# Reading an antibody interface on KIAA0319

On the PKD domain of human dyslexia-associated protein KIAA0319, this antibody Fv covers a loop with exposed backbone, the hydrophobic side chains of neighbouring strands, and several acidic residues. All structures and binding effects here are computed, and none is measured.

Target: RARAGGRHVLVLPNNSITLDGSRSTDDQRIVSYLWIRDGQSPAAGDVIDGSDHSVALQLTNLVEGVYTFHLRVTDSQGASDTDTATVEVQPD

Starting design: VH: QVQLQQSGPRLVRPSQTLSLTCAISGDSVSNIGSSYSWIRQSPSRGLEWLGRTFLGLRWRNEYAVSVKSRITVNPDTSRNQFTLQLNSVTPEDTALYYCARRSDIDIDNVKFYWGQGTLVTVSS VL: QSALTQPASVSGSPGQSITISCTGTSSDIGYFQDVTWYQQHPDKAPKVLLYYVDFRPSGVSSRFSGSKSGNTASLTISGLQAEDQADYHCSSLASRGTYVFGGGTKLTVL

Predicted starting complex, target first:
Amino acid sequence: RARAGGRHVLVLPNNSITLDGSRSTDDQRIVSYLWIRDGQSPAAGDVIDGSDHSVALQLTNLVEGVYTFHLRVTDSQGASDTDTATVEVQPD
Amino acid sequence: QVQLQQSGPRLVRPSQTLSLTCAISGDSVSNIGSSYSWIRQSPSRGLEWLGRTFLGLRWRNEYAVSVKSRITVNPDTSRNQFTLQLNSVTPEDTALYYCARRSDIDIDNVKFYWGQGTLVTVSS
Amino acid sequence: QSALTQPASVSGSPGQSITISCTGTSSDIGYFQDVTWYQQHPDKAPKVLLYYVDFRPSGVSSRFSGSKSGNTASLTISGLQAEDQADYHCSSLASRGTYVFGGGTKLTVL
């Protein structure tokens, strides 16, 4: 089962966050994590060091708005599940 | 059933402002899961994304770097439409202009809608 | 001039599979899983075939599939049909928060 961490709030100028997918569970070994930015998220913002393929997504340079990220986890048998996290970035 | 209908002039003089409208039927332009883009196509540059508007905490705009100083994309909620304004046009802005809507219902269910296209010629 | 490079043309026979590539810099295509493929018949608006590299919108045939490795995304069309003859475009979210397109590929079905 994918667990993306739910809702987060940042207040600018704080524009960095880590989304933690480590609470994801499966009765088989999880072999991949993939974070996908929803199309209704601001296009601005950077993924650090390819972390969108990691258990923890590292984001910086986020702008005001609401980001939605989907976490897809895949097990050793090829089964996958998806969960959603949001980051609301409020103006100062 | 969501449909996009474009309108606007087909001939614009150099240095003037190109203004196009995309009217939406079948849903509200204020739908929070949707974004609204302008894309143009020409033989010399192919497809080119110009910018979009979408409703997050408030209406937001994102523009391509190449046109950012000249472009405005606005929603018009009272008329259920969105618009393109492109200032100071030159003949290089001659293109087939499309409006488009993307609606993210969920990650596996994203809907895409296109207007019919408007060929705009910039010429004296 | 296009930020993403596609072959100018590809061809195939009915029933075969073909693959169209889309390659750019890391900043233009390599960092994100936000690659979209479009089919465009003459005098028509583009139609989205795939988004997020390999997701199919409702109503798009499973004959269309996608993949991405590093800085190259690929569209594969299996079971090629005459109606697949069209132009194909790719786009990606670039690291600067803007969308970039490929130059397009003309597919001829022989």

Numbering runs sequentially along each chain, without an antibody scheme. Each mutant is built from and compared with the current lead, initially the starting design.

## The central loop and its flanks

Heavy-chain Arg60, in CDR-H2, lies against target Glu64, forming a salt bridge and hydrogen-bonding to its backbone. What does R60N do to the interaction?

Prediction: It loosens it. Asn60 makes no lasting contact, probably because it lacks arginine's reach and charge.

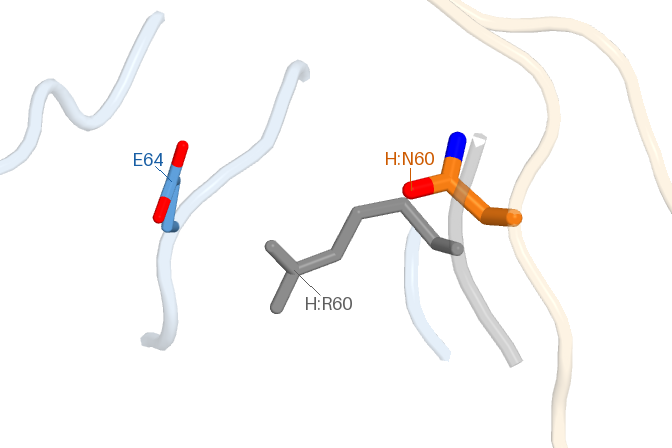
Heavy-chain R60N beside target Glu64, with the old side chain gray, the new one orange and target residues blue. Dashes in these pictures mark polar contacts in a single prediction; the discussion ignores those that don't recur across predictions.

Now combine heavy-chain R60H with light-chain Q33N, F55Y and L93W. The original light-chain residues touch target Leu34 and His53, Ile36 and Arg72, and Arg37, respectively. Is a colleague justified in expecting poorer binding?

Prediction: Yes, binding weakens. The antibody sits differently, with heavy-chain His60 bonding to target Glu64. Light-chain Asn33 meets target Val47 and Asp52, while light-chain Tyr55 and Trp93 meet target His53 and Asp46, respectively. No single replacement can be blamed.

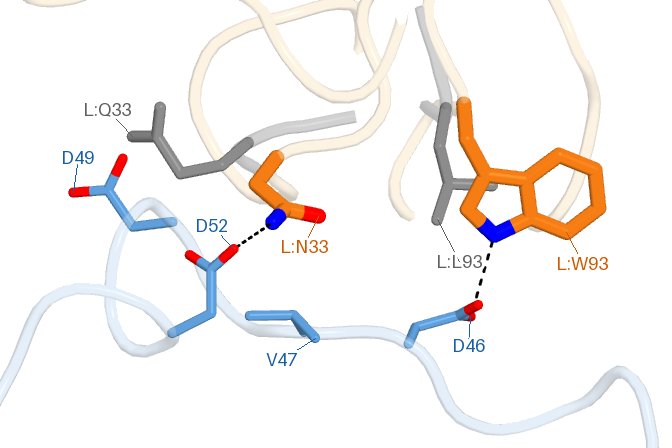
Light-chain Q33N and L93W near target Asp46, Val47 and Asp52, with the old binder laid onto the new pose.

Heavy-chain Arg52 hydrogen-bonds to the backbone of target Gly39 and Ser41 in the central loop. Is binding with R52I tighter, looser or the same?

Prediction: Far looser, and the antibody cannot be placed reliably. Isoleucine's side chain cannot donate hydrogen bonds, so an anchor is probably lost.

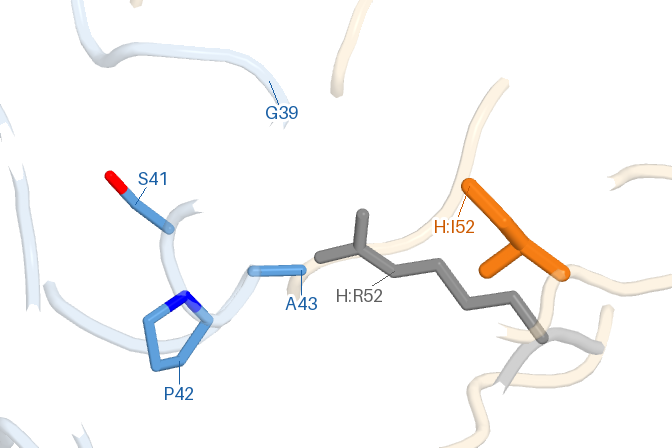
Heavy-chain R52I with target Gly39, Ser41, Pro42 and Ala43.

Heavy-chain Ser34 grazes target Gln40, to which heavy-chain Ser35 bonds through its backbone. Heavy-chain Ile107 rests on target Ile36 and His70, and light-chain Phe32 on target Arg37 and Val47. Could heavy-chain S34P, S35Y and I107D with light-chain F32Y cost some grip?

Prediction: Yes, a great deal, and no dependable arrangement emerges. Proline may distort CDR-H1, or aspartate may suit a hydrophobic contact poorly, but the effects cannot be separated.

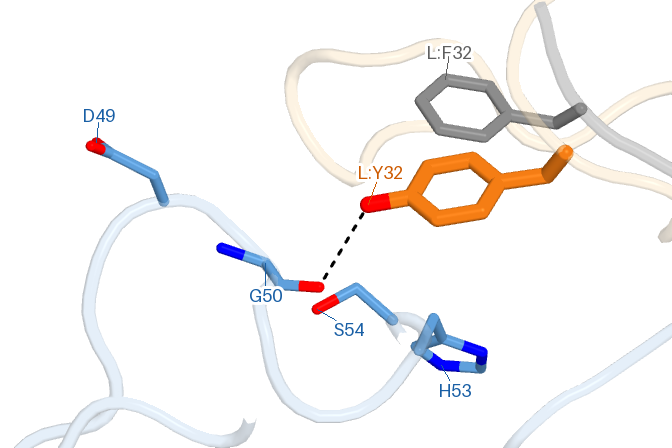
Light-chain F32Y near target Asp49, Gly50, His53 and Ser54, with the old binder laid onto the new pose.

## Light-chain CDR-L3

Light-chain Leu93 leans on target Arg37. Can L93K be regarded as beneficial?

Prediction: No, it makes little difference and is not kept. Lys93 still touches target Arg37, reaches Ala43, and bonds to the backbone of Ser41 and Pro42. Those bonds may offset the repulsion between neighbouring positive charges.

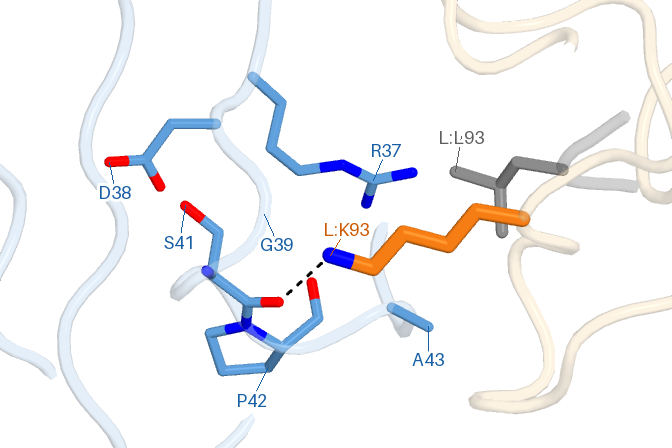
Light-chain L93K with target Arg37, Ser41, Pro42 and Ala43.

Light-chain Gly97 only brushes target Ala43 and Ala44. How does G97K affect the interaction?

Prediction: It tightens it greatly, and this mutant becomes the current lead. Lys97 itself has no persistent contact here, so the cause is unclear. Elsewhere, heavy-chain Ser35 gains a hydrogen bond to target Gln40 and the backbone of light-chain Leu93 bonds to target Arg37, while other contacts disappear. Replacing glycine may steady the loop, or the charge may suit the acidic surface nearby.

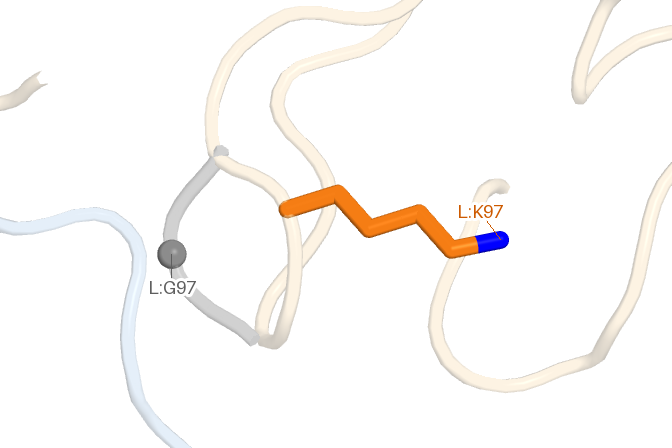
Light-chain G97K, with the old binder laid onto the new pose and no target residue close enough to draw.

## Around target Gln40

Heavy-chain Gly56, in CDR-H2, has no stable contact with the target. A colleague suspects that G56Q binds more poorly; do you agree?

Prediction: No, it binds slightly more strongly and is carried forward. Gln56 lies against target Val66 and hydrogen-bonds to the backbone of both Gln40 and Val66, plausibly bridging loop and strand.

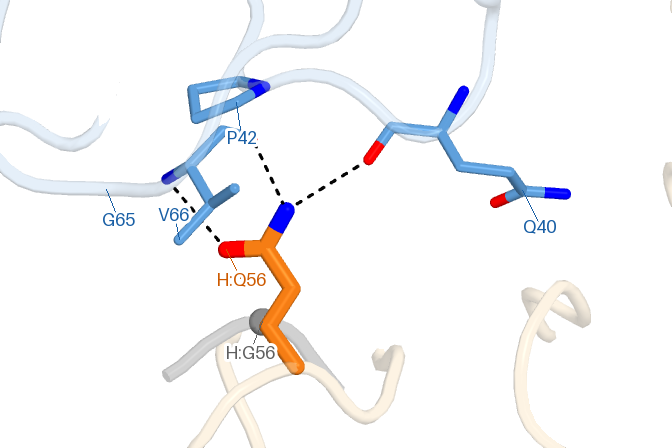
Heavy-chain G56Q among target Gln40, Pro42, Gly65 and Val66.

Heavy-chain Gly33, Ser34 and Phe54 meet target Gln40 through a backbone bond, a glancing touch and packing, respectively. Light-chain Arg96 forms a salt bridge with target Asp46. What is your verdict on heavy-chain G33K, S34A and F54L with light-chain R96N: tighter, looser or the same?

Prediction: Slightly tighter, so all four join the current lead. The target Gln40 contacts persist, and heavy-chain Gln56 and Leu57 gain packing. Light-chain Asn96 lets go of the target, and heavy-chain Arg60 loses its bonds to target Glu64, so those salt bridges appear dispensable here. Credit belongs to the set.

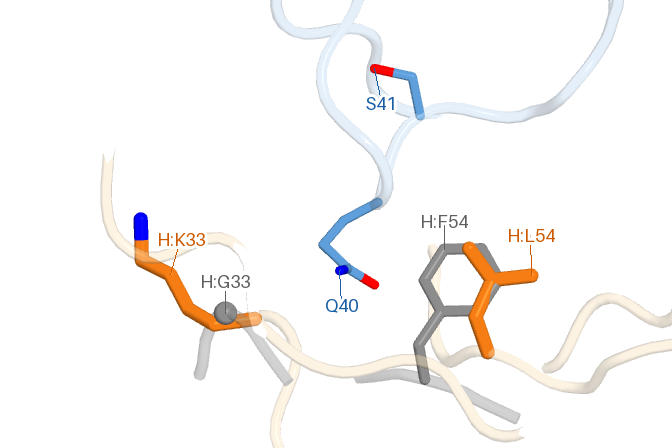
Heavy-chain F54L and G33K beside target Gln40 and Ser41.

In CDR-H3, heavy-chain Arg102 bonds through its backbone to target Gln40, and heavy-chain Asp104 bonds to target Gly39 and Gln40. Light-chain Gln33 touches target Leu34 and Ile36, and light-chain Leu93 now touches target Ala43. Could heavy-chain R102E and D104S with light-chain Q33E and L93K weaken the grip?

Prediction: Yes, it loosens. Heavy-chain Ser104 bonds to target Asp38 and Gln40, but heavy-chain positions 33, 35 and 102 lose their backbone bonds to that glutamine. Light-chain Lys93 sits near the like charge of target Arg37. Both the lost bonds and the repulsion may contribute.

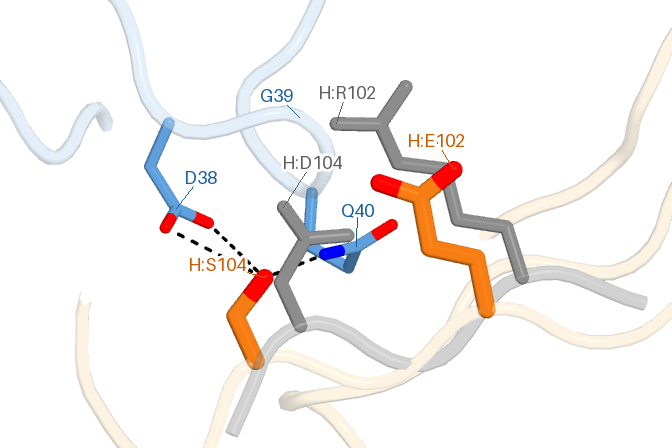
Heavy-chain D104S and R102E with target Asp38, Gly39 and Gln40.

Heavy-chain Arg52 and Arg102 hold the target's central loop, heavy-chain Arg58 pairs with target Glu64, and heavy-chain Ile107 rests on target His70. Would heavy-chain R52T, R58A, R102Q and I107S together benefit engagement?

Prediction: No, they are highly detrimental, leaving the binding geometry uncertain. Losing Arg52 could suffice, judging from R52I, although the other replacements may add harm.

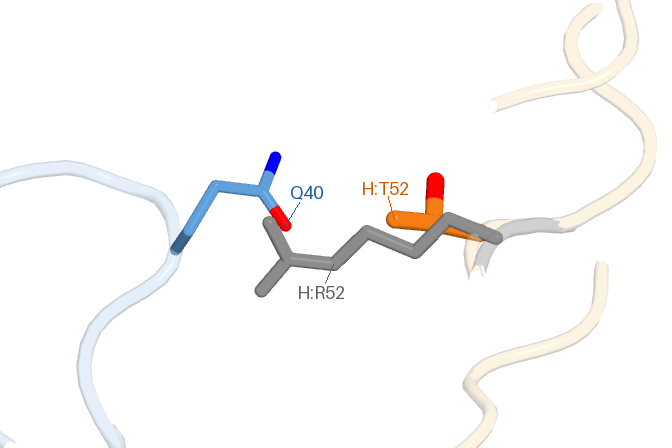
Heavy-chain R52T near target Gln40, with the old binder laid onto the new pose.

## CDR-L1 and the heavy-chain loops

Light-chain Tyr31 lies against target Val47 and Asp52. What does Y31K do to the interaction?

Prediction: It loosens it. Lys31 only skims target Asp52, suggesting that an opposite charge does not make up for the ring's packing.

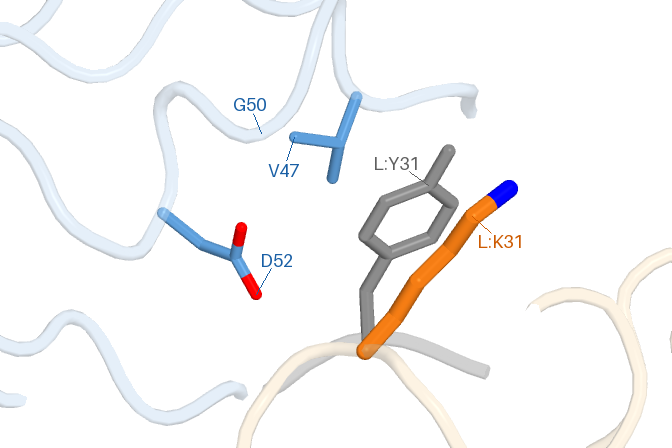
Light-chain Y31K with target Val47, Gly50 and Asp52.

Heavy-chain Asp104 bonds to target Gly39 and Gln40 while sitting near the like charge of target Asp38. Does D104S alone bind more poorly, as a colleague might suppose?

Prediction: No, binding is comparable, and the current lead stays. Ser104 makes only faint contact, so relief from repulsion may balance the lost bonds.

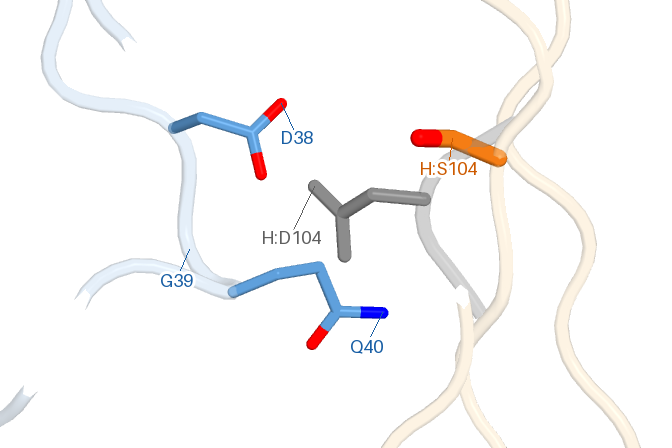
Heavy-chain D104S beside target Asp38, Gly39 and Gln40.

Light-chain Gln33 rests on the target strand carrying Leu34 and Ile36. Does Q33F leave binding tighter, looser or unchanged?

Prediction: Looser. Phe33 touches the same residues, so its contacts do not explain the loss. Heavy-chain Ser35 and Asp104 lose bonds to the central loop, hinting at an indirect effect.

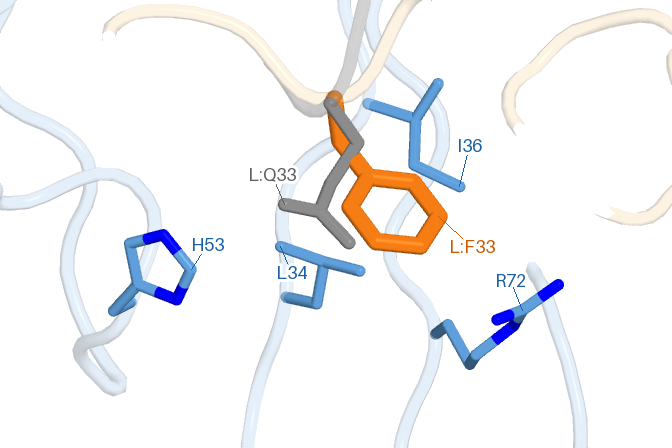
Light-chain Q33F with target Leu34, Ile36, His53 and Arg72.

Heavy-chain Gln56 links the backbones of target Gln40 and Val66 and nestles against target Pro42 and Gly65. Could Q56R cost the antibody some grip?

Prediction: Yes, the grip loosens greatly. Arg56 keeps the bond to target Gln40 but loses the one to Val66. Glutamine's amide can both donate and accept hydrogen bonds, whereas arginine's longer side chain only donates, which may spoil the fit.

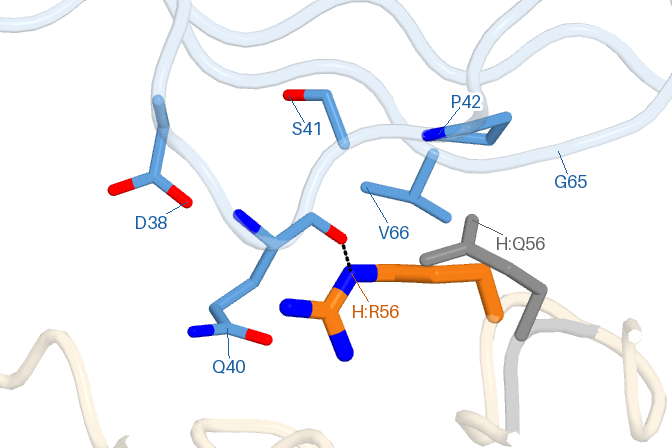
Heavy-chain Q56R among target Gln40, Pro42, Gly65 and Val66.

## The whole interface

The best design carries heavy-chain G33K, S34A, F54L and G56Q with light-chain R96N and G97K. It is predicted to bind far better than the start, with a confidently modelled interface.

Final design: VH: QVQLQQSGPRLVRPSQTLSLTCAISGDSVSNIKASYSWIRQSPSRGLEWLGRTLLQLRWRNEYAVSVKSRITVNPDTSRNQFTLQLNSVTPEDTALYYCARRSDIDIDNVKFYWGQGTLVTVSS VL: QSALTQPASVSGSPGQSITISCTGTSSDIGYFQDVTWYQQHPDKAPKVLLYYVDFRPSGVSSRFSGSKSGNTASLTISGLQAEDQADYHCSSLASNKTYVFGGGTKLTVL

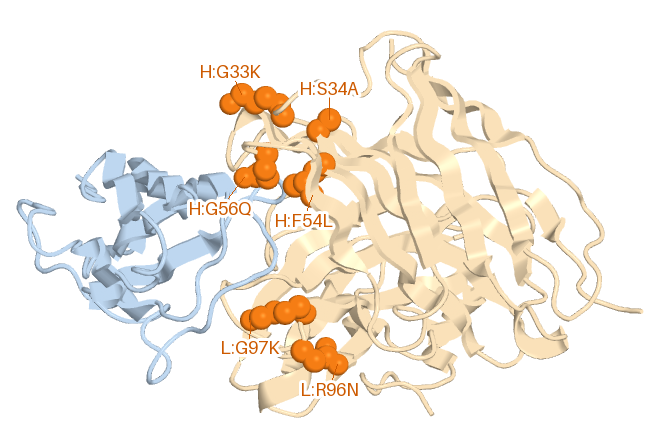
The final complex, with the target pale blue, the binder pale orange and side chains that differ from the start as orange spheres.

What does this target want? The predictions favor hydrogen bonds to its central loop, from arginine at heavy-chain 52, glutamine at heavy-chain 56, and CDR-H1 and CDR-H3 backbone around target Gln40. They favor lysine over glycine at light-chain 97, which in the final model bonds to the backbone of target Gly45 and pairs with target Asp46.

On the flanks, they favor tyrosine at light-chain 31, glutamine at light-chain 33 and, at least in the starting design, arginine at heavy-chain 60. Light-chain Phe32 packs broadly around target Trp35, Val47 and Phe69, though no mutant isolates its contribution. Light-chain 93 tolerates lysine and heavy-chain 104 tolerates serine. The predictions argue against isoleucine at heavy-chain 52, arginine at heavy-chain 56, lysine at light-chain 31 and phenylalanine at light-chain 33.